# Swaps in an antibody Fv against an NfeD-like domain

Target, from an NfeD-like C-terminal domain-containing protein of Mycobacteriales: MSDASVIGCVGTLIVATRGADGPGEVILSVRGTREAFLARSDEPLPKGTNVLVVGVRGARTVIVEPWTQMVATELFS

Starting Fv: VH: QVQLVQSGAEVKKPGASVKVSCKAFGYTFTKHFIHWVRQAPGQGLEWVGWIYPDNGYTNYAQKFQGRVTMTRDTSISTAYMELSRLRSDDTAVYYCARMQPRIPAFDIWGQGTMVTVSS VL: DIQMTQSPSSVSASVGDRVTIACRASESIGNFLNWYQQRPGKAPQLLIYAASNLQSGVPSRFSGSGSGTDFTLTINSLQPEDFATYYCQQTLQFPTTFGGGTKLEIK

A model of the two together, with the target as the first chain:
């Protein structure tokens, strides 16, 4: 089940995403309860990465982007 | 060069709707958020919402829920904001602004669109 | 929602002065703090992102510091073109919120 109300939520990955190789997991606060969702991203993102939910896909899967204040040098390190 | 160009000023009566456009140049439109921010005369900045053009999903400030609709047309790299049931306190300059996820800051702003709602 | 409080609301200063503007968040925002400059009649422009990083093209007389809840924008050796209104913004979470602004006027 997709829940569009999670779009715009920020959460932290508890399981790394693997890009094309598979989803990770993110904890989101939904109506005052913390729920786990599968998380997909274009690039692999490590556990502990802050992410923004930018979309939903099928049941219980969110599309995420990294949500960190990275500087240009950090993007290339 | 990277820029955002907005549609021209609008004068509306209370109860009407307004649709402002924001055309992007010089970057990959689908991969950057478009935010809308308004500024009433002599006032500060107020966030209205964002659209992610890649998928068309939106996130609106609660005060605008039910009155604002943000859309985009990726074939012409243009975002739109429509605000309905206008009232006099909607009088403001409306800006579009670009943001990328990895650097959450508004690095490019449109020139602004003045919307005047006269009662 | 995270509230952003700026002080002072206005400051009068002379060319060559050092000016400091404060911004406080109602809860910790880490380094998710941006500064914008808005000249009269113009759109805002990004000055500082991630609390302390200068946006490309911004003169080095501008600097930002702070983390968590307390942040500072500093302008060293004020120039005539720096007379504008300055806004801080948190982007840790939505709704993103701005400070009330600080108007910098020539003395």
């Amino acid at each position: 089940m997709s829940d569009a109300s999670v779009i715009g939520c920020v959460g932290t990955l508890i399981v790394a995403t693997r890009g094309a190789d598979g989803p990770g997991e993110v904890i989101l606060s939904v109506r005052g309860t913390r729920e786990a969702f599968l998380a997909r991203s274009d690039e692999p993102l490590p556990k502990g990465t802050n992410v923004l939910v930018v979309g939903v896909r099928g049941a219980r899967t969110v599309i995420v982007e990294p949500w960190t204040q990275m500087v240009a040098t950090e993007l290339f390190s | 060069q990277v820029q955002l160009v907005q549609s021209g000023a609008e004068v509306k009566k209370p109860g009407a709707s307004v649709k402002v456009s924001c055309k992007a140049f010089g970057y990959t439109f689908t991969k950057h958020f478009i935010h809308w921010v308004r500024q009433a005369p002599g006032q500060g900045l107020e966030w209205v919402g964002w659209i992610y053009p890649d998928n068309g999903y939106t996130n609106y400030a609660q005060k605008f829920q039910g009155r604002v609709t943000m859309t985009r047309d990726t074939s012409i790299s243009t975002a739109y904001m429509e605000l309905s049931r206008l009232r006099s306190d909607d009088t403001a300059v409306y800006y579009c602004a670009r943001m990328q996820p990895r650097i959450p800051a508004f690095d490019i702003w449109g020139q602004g669109t003045m919307v005047t709602v006269s009662s | 929602d995270i509230q952003m409080t700026q002080s002072p609301s206005s400051v009068s200063a002379s060319v060559g002065d050092r000016v400091t503007i404060a911004c406080r968040a109602s809860e910790s925002i880490g380094n998710f703090l941006n500064w914008y400059q808005q000249r009269p009649g113009k759109a805002p422009q990004l000055l500082i992102y991630a609390a302390s990083n200068l946006q490309s093209g911004v003169p080095s007389r501008f600097s930002g510091s702070g983390s968590g809840t307390d942040f500072t924008l500093t302008i060293n050796s004020l120039q005539p073109e720096d007379f504008a209104t300055y806004y801080c913004q948190q982007t840790l979470q939505f709704p993103t919120t701005f400070g009330g602004g600080t108007k910098l006027e020539i003395k």

Antibody residues carry H: (heavy) or L: (light), target residues have no prefix, and numbering is sequential along each chain. All structures and outcomes here are computed predictions, untested by experiment.

The site includes a hydrophobic patch (I7, L52, V54, V56), acidic residues (D42, E43, E65) and a loop from W67 to A72. Initially, CDR-H1 and CDR-H2 cover most of the patch, while CDR-H3 and the light chain meet the loop.

## Trial 1: H:T58V

With H:T58V the design ranks about level with the start, and the swap is not kept. Threonine and the similarly shaped valine both only graze I7, so the hydroxyl at this CDR-H2 position appears to matter little.

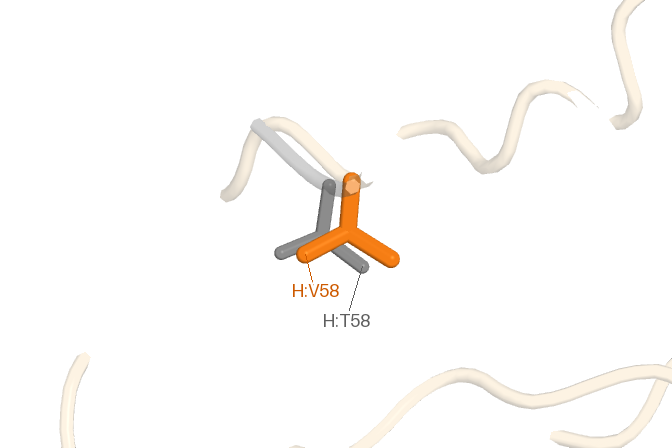
H:T58V, with the old side chain gray and the new one orange; target residues, blue in close-ups, are too distant to appear here. The close-ups each come from a single predicted structure, whose polar contacts are dashed; the text counts only contacts that most of the models share.

## Trial 2: H:F33W, H:Y52F, H:Y57L and H:R102N

Together these swaps rank far lower. Beforehand, H:F33 and H:Y57 cover the hydrophobic patch, H:Y52 hydrogen-bonds to E65, and H:R102 forms a salt bridge with E43. The swaps reshape that cover and remove the hydroxyl and charge facing those acids, but the variant cannot be placed reliably and no single cause emerges.

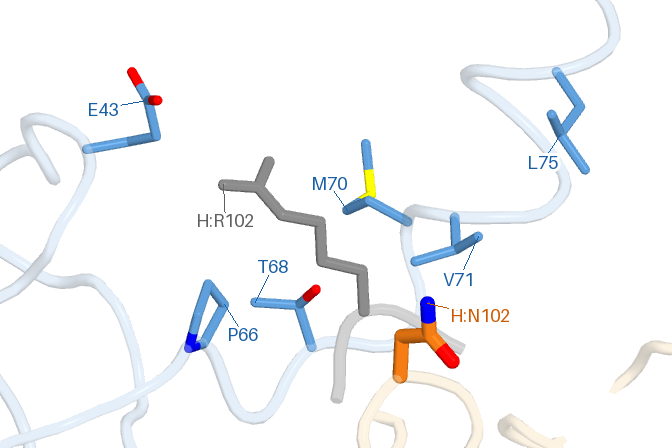
H:R102N with target residues including E43, P66 and M70.

## Trial 3: H:R102G and L:F32W

By the model, this pair is far less likely to bind. Glycine removes the CDR-H3 side chain that reaches E43, P66, M70 and L75, and may loosen the loop. Tryptophan enlarges the CDR-L1 ring lying against W67, T68 and Q69. The resulting complex is uncertain, and the two effects cannot be separated here.

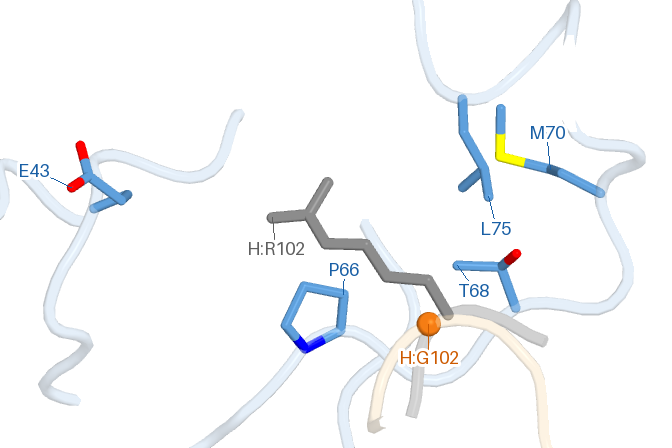
H:R102G with target E43, P66, T68, M70 and L75.

## Trial 4: H:K31Q and H:P104N

This variant ranks far below the start. H:K31 in CDR-H1 gives up the charge that pairs with D42, and H:P104 in CDR-H3 loses the rigid ring resting against W67 and Q69. Either loss could matter, and the model finds no dependable arrangement for the variant.

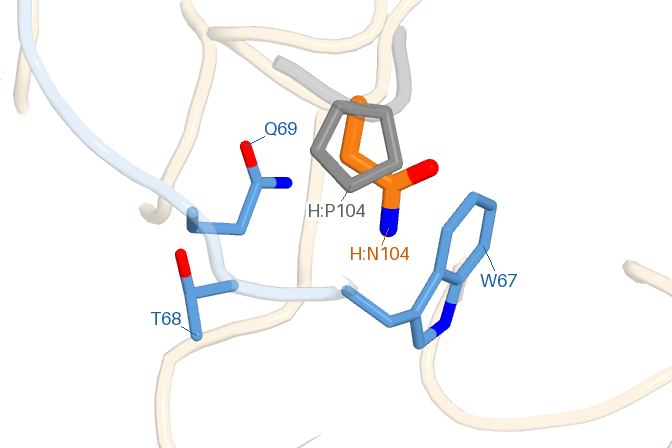
H:P104N, overlaid on the earlier design's pose, with target W67, T68 and Q69.

## Trial 5: H:Y57F and H:I103T

The pair ranks higher and becomes the best design so far. H:F57 keeps the tyrosine's contacts with I7, G55 and V56, suggesting that the ring suffices for that packing. In CDR-H3, the smaller, polar H:T103 trades packing against L75 for glancing contacts with T68, Q69, M70 and L75. These contacts do not explain the gain.

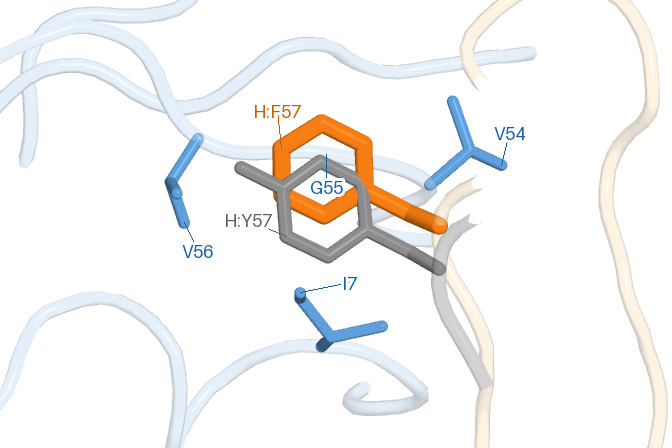
H:Y57F with target I7, V54, G55 and V56.

## Trial 6: H:T103N and L:L92I

These swaps leave the ranking essentially unchanged and are not carried forward. H:N103 regains contact with L75, while L:N53 loses contact with V71. L:I92 preserves the hydrogen bond to W67, as expected for a bond made by the antibody's backbone.

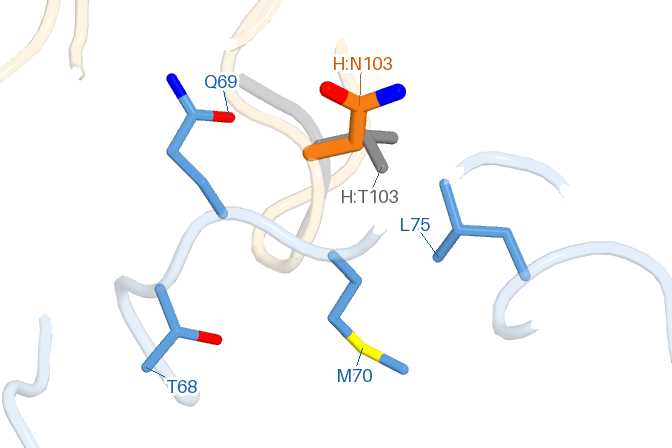
H:T103N with target T68, Q69, M70 and L75.

## Trial 7: H:Y52R and H:F57W

With both CDR-H2 swaps, the design ranks far lower and has no trustworthy placement. Arginine could in principle pair with E65, but it replaces a tyrosine that already hydrogen-bonds there and lies against V54. Tryptophan may be too bulky beside I7, G55 and V56. Neither explanation is tested alone.

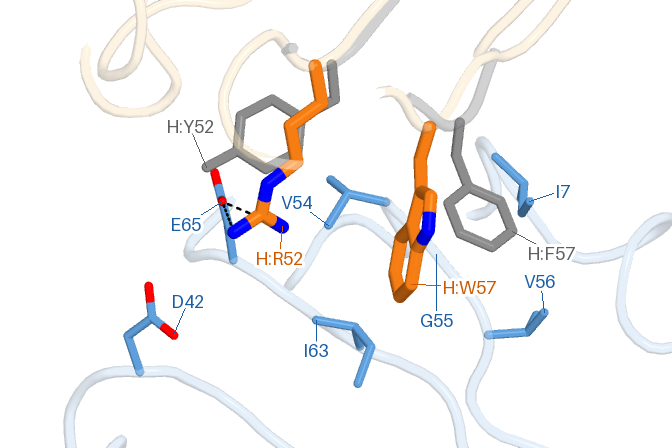
H:F57W and H:Y52R with target residues including I7, V54, V56 and E65.

## Trial 8: H:N59F

H:N59F makes binding less likely, by the model. The CDR-H2 asparagine hydrogen-bonds to the backbone of I7, whereas phenylalanine only rests against I7 and G8. Nonpolar contact seems a poor substitute for a partner to that backbone group.

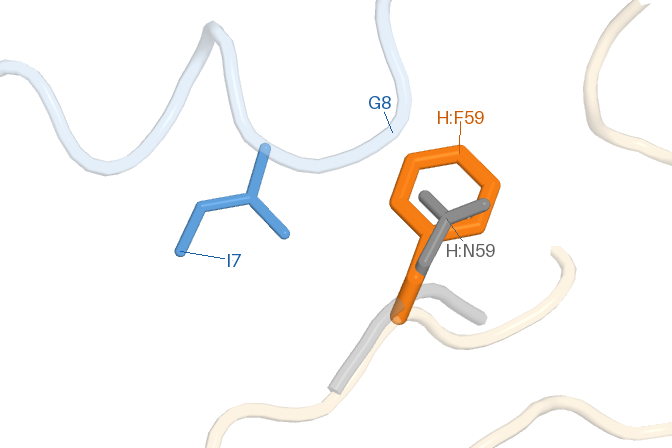
H:N59F with target I7 and G8.

## Trial 9: H:F33L and H:T103R

This combination ranks higher, and both swaps are kept. In CDR-H1, H:L33 only brushes L52, V54 and W67, where phenylalanine sat against L52 and V54. H:R103 skims the loop from T68 to A72, and L:Y49 loses a hydrogen bond to the A72 backbone. Added positive charge may suit this acidic site, but the contacts offer no clear explanation.

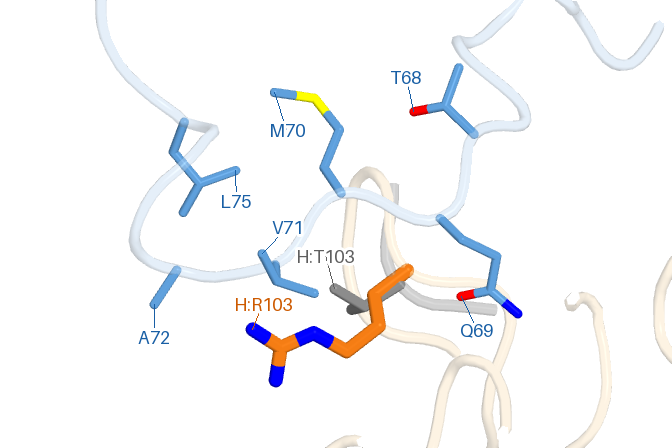
H:T103R with target T68 through A72 and L75.

## Trial 10: L:F32W

On its own, L:F32W is more likely to bind, by the model, and joins the best design so far. The larger ring spans W67, T68 and Q69, where phenylalanine at this stage reaches only W67 and Q69. H:R103 gains a hydrogen bond to the M70 backbone, although H:P104 loses contact with T68 and Q69, and L:N31 eases away from Q69. Broader aromatic cover of the loop plausibly helps. This points toward H:R102G as the problem in trial 3, though the backgrounds differ.

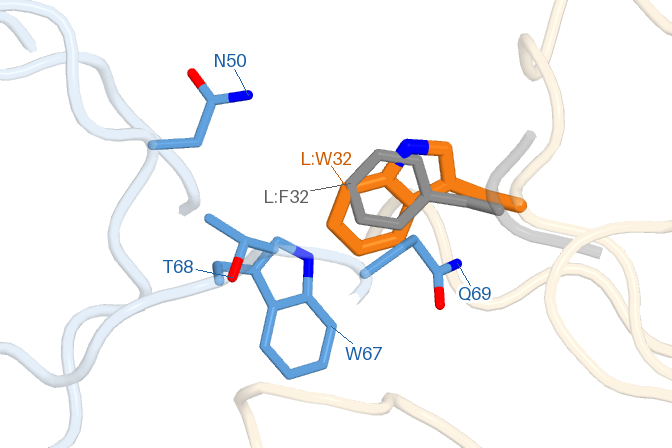
L:F32W with target N50, W67, T68 and Q69.

## Trial 11: H:D54K, H:F57Y, H:Q100Y and L:N31T

The set ranks higher and is carried forward whole. H:K54 replaces an acid that has no stable contact and forms a salt bridge with D42. The restored H:Y57 keeps the ring's packing and hydrogen-bonds to the V56 backbone. H:Y100 lies against M70, where glutamine had no lasting partner. L:T31 turns a faint contact with Q69 into hydrogen bonds from its backbone and side chain.

The backbones of H:P101 and H:R102 also gain bonds to T68, and the bond to W67 passes from L:L92 to L:T91. Better charge matching and fuller hydrogen bonding probably contribute, but no swap can be credited alone.

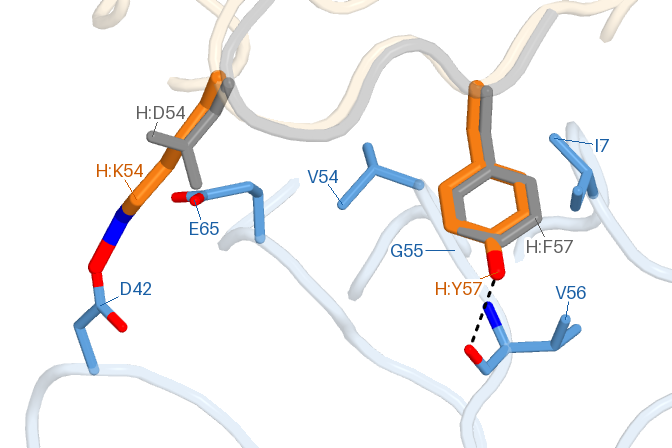
H:F57Y and H:D54K with target residues including I7, D42 and V56.

## Trial 12: H:Y57L and L:A50T

The two swaps rank far below the best design so far, and the complex becomes uncertain. Leucine lacks the ring covering I7, G55 and V56 and the hydroxyl that reaches the V56 backbone. In CDR-L2, threonine adds a branch where alanine sits against Q69. H:Y57L also appears in trial 2, which makes it suspect without isolating it.

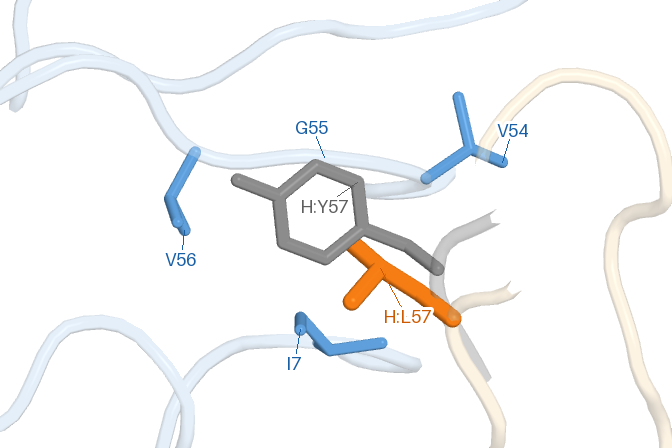
H:Y57L with target I7, V54, G55 and V56.

## Trial 13: L:T31H

This single swap leaves the design far less likely to bind, by the model. Histidine only grazes Q69, losing the threonine's hydrogen bonds, and the backbone bond between H:P101 and T68 also disappears. The larger side chain probably fits poorly here and disturbs how the target loop is held.

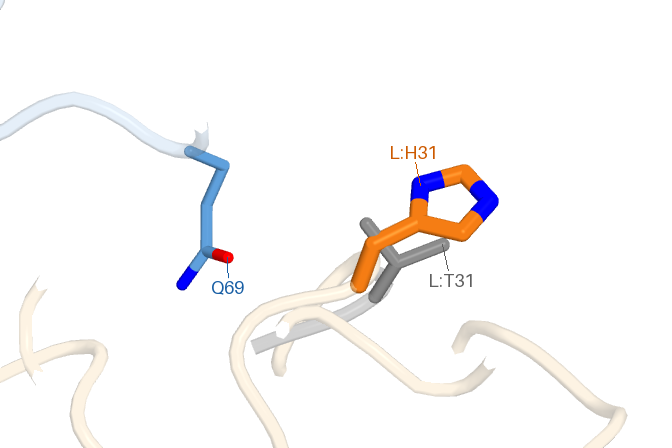
L:T31H with target Q69.

## Trial 14: H:R102Q and L:T91V

The pair ranks about the same and is not adopted. H:Q102 loses the E43 salt bridge but retains contact with P66 and M70 and its backbone bonds to T68 and M70. L:V91 in CDR-L3 keeps its backbone bond to W67. The charge of H:R102 therefore seems dispensable in this design, provided its packing and backbone geometry survive.

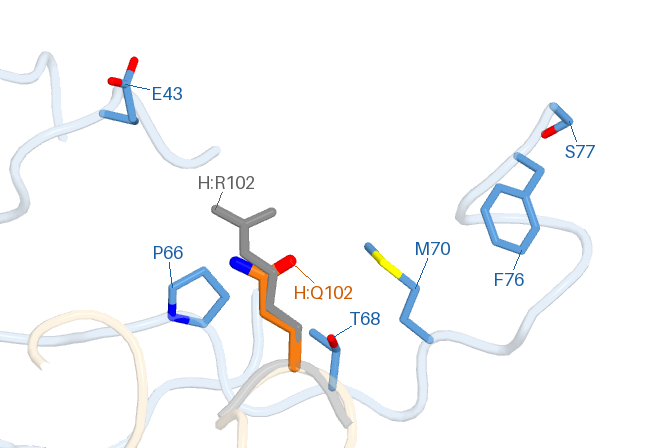
H:R102Q with target residues including E43, P66, T68 and M70.

## Trial 15: L:W32Y and L:L92P

These light-chain swaps rank lower. L:Y32 hydrogen-bonds to N50 and the W67 backbone, but gives up the tryptophan's contact with T68 and its bond to Q69. The bond from H:P101 to T68 is lost too. L:P92, like leucine, only skims V10 and W67, though it may constrain CDR-L3. A looser hold on T68 and Q69 may outweigh the new bonds.

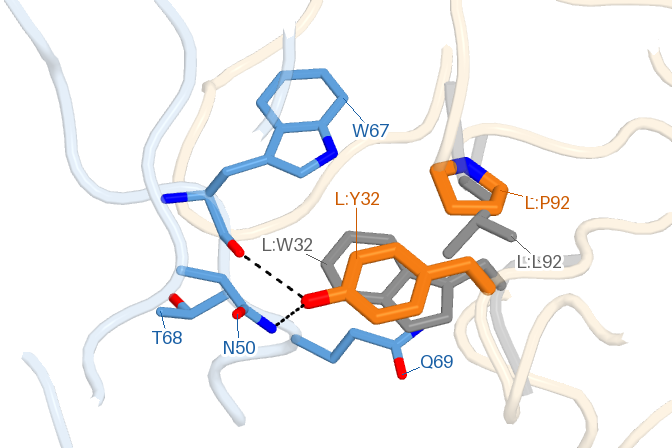
L:W32Y and L:L92P with target N50, W67, T68 and Q69.

## Trial 16: H:W50I

H:W50I ranks far lower. The CDR-H2 tryptophan lies across I7 and V54, while isoleucine makes no consistent target contact. H:Y57 shifts from V56 to V54, H:N59 loses contact with G8, and H:P101 with W67. The broad indole ring appears both to cover the patch and to help seat the surrounding interface.

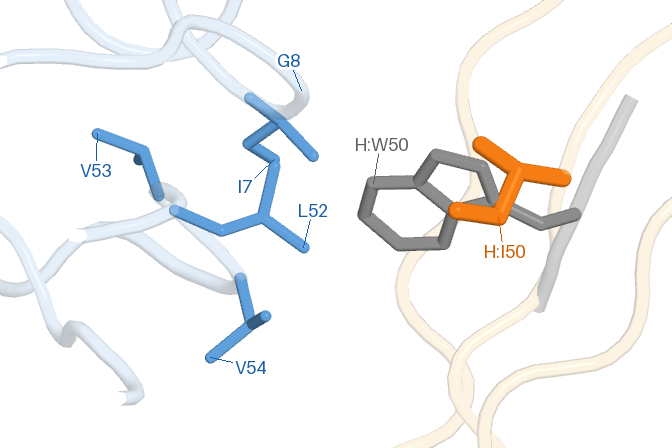
H:W50I with target I7, G8, L52, V53 and V54.

## The final design and what the target favors

The best design overall comes from trial 11: VH: QVQLVQSGAEVKKPGASVKVSCKAFGYTFTKHLIHWVRQAPGQGLEWVGWIYPKNGYTNYAQKFQGRVTMTRDTSISTAYMELSRLRSDDTAVYYCARMYPRRPAFDIWGQGTMVTVSS VL: DIQMTQSPSSVSASVGDRVTIACRASESIGTWLNWYQQRPGKAPQLLIYAASNLQSGVPSRFSGSGSGTDFTLTINSLQPEDFATYYCQQTLQFPTTFGGGTKLEIK

It carries H:F33L, H:D54K, H:Q100Y, H:I103R, L:N31T and L:F32W, with H:Y57 back to its starting identity. It ranks far above the start, and its interface is predicted with confidence.

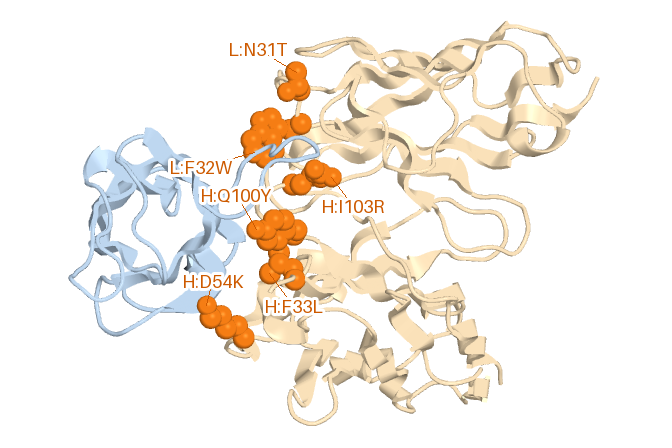
The final complex, with the target pale blue, the binder pale orange and side chains that differ from the start as orange spheres.

At the hydrophobic patch, the predictions favor aromatic cover edged by hydrogen bonds. Single swaps support the large ring of H:W50 over I7 and V54, and the amide of H:N59 at the I7 backbone. Combined swaps give weaker support to H:Y52 beside E65, tyrosine or phenylalanine at H:57, and a positive H:K54 facing D42.

Along the W67 to A72 loop, they favor the small, polar L:T31 at Q69 and the broad ring of L:W32, each supported by a single swap. CDR-H3 follows the target backbone through H:P101, H:R102 and H:R103, with H:Y100 against M70 and H:P104 against W67. At H:102, a long side chain seems more important than charge.

The predictions argue most directly against isoleucine at H:50, histidine at L:31 and phenylalanine at H:59. Short residues at H:102, leucine or tryptophan at H:57, and loss of H:P104 also look risky, although each is seen only alongside other swaps.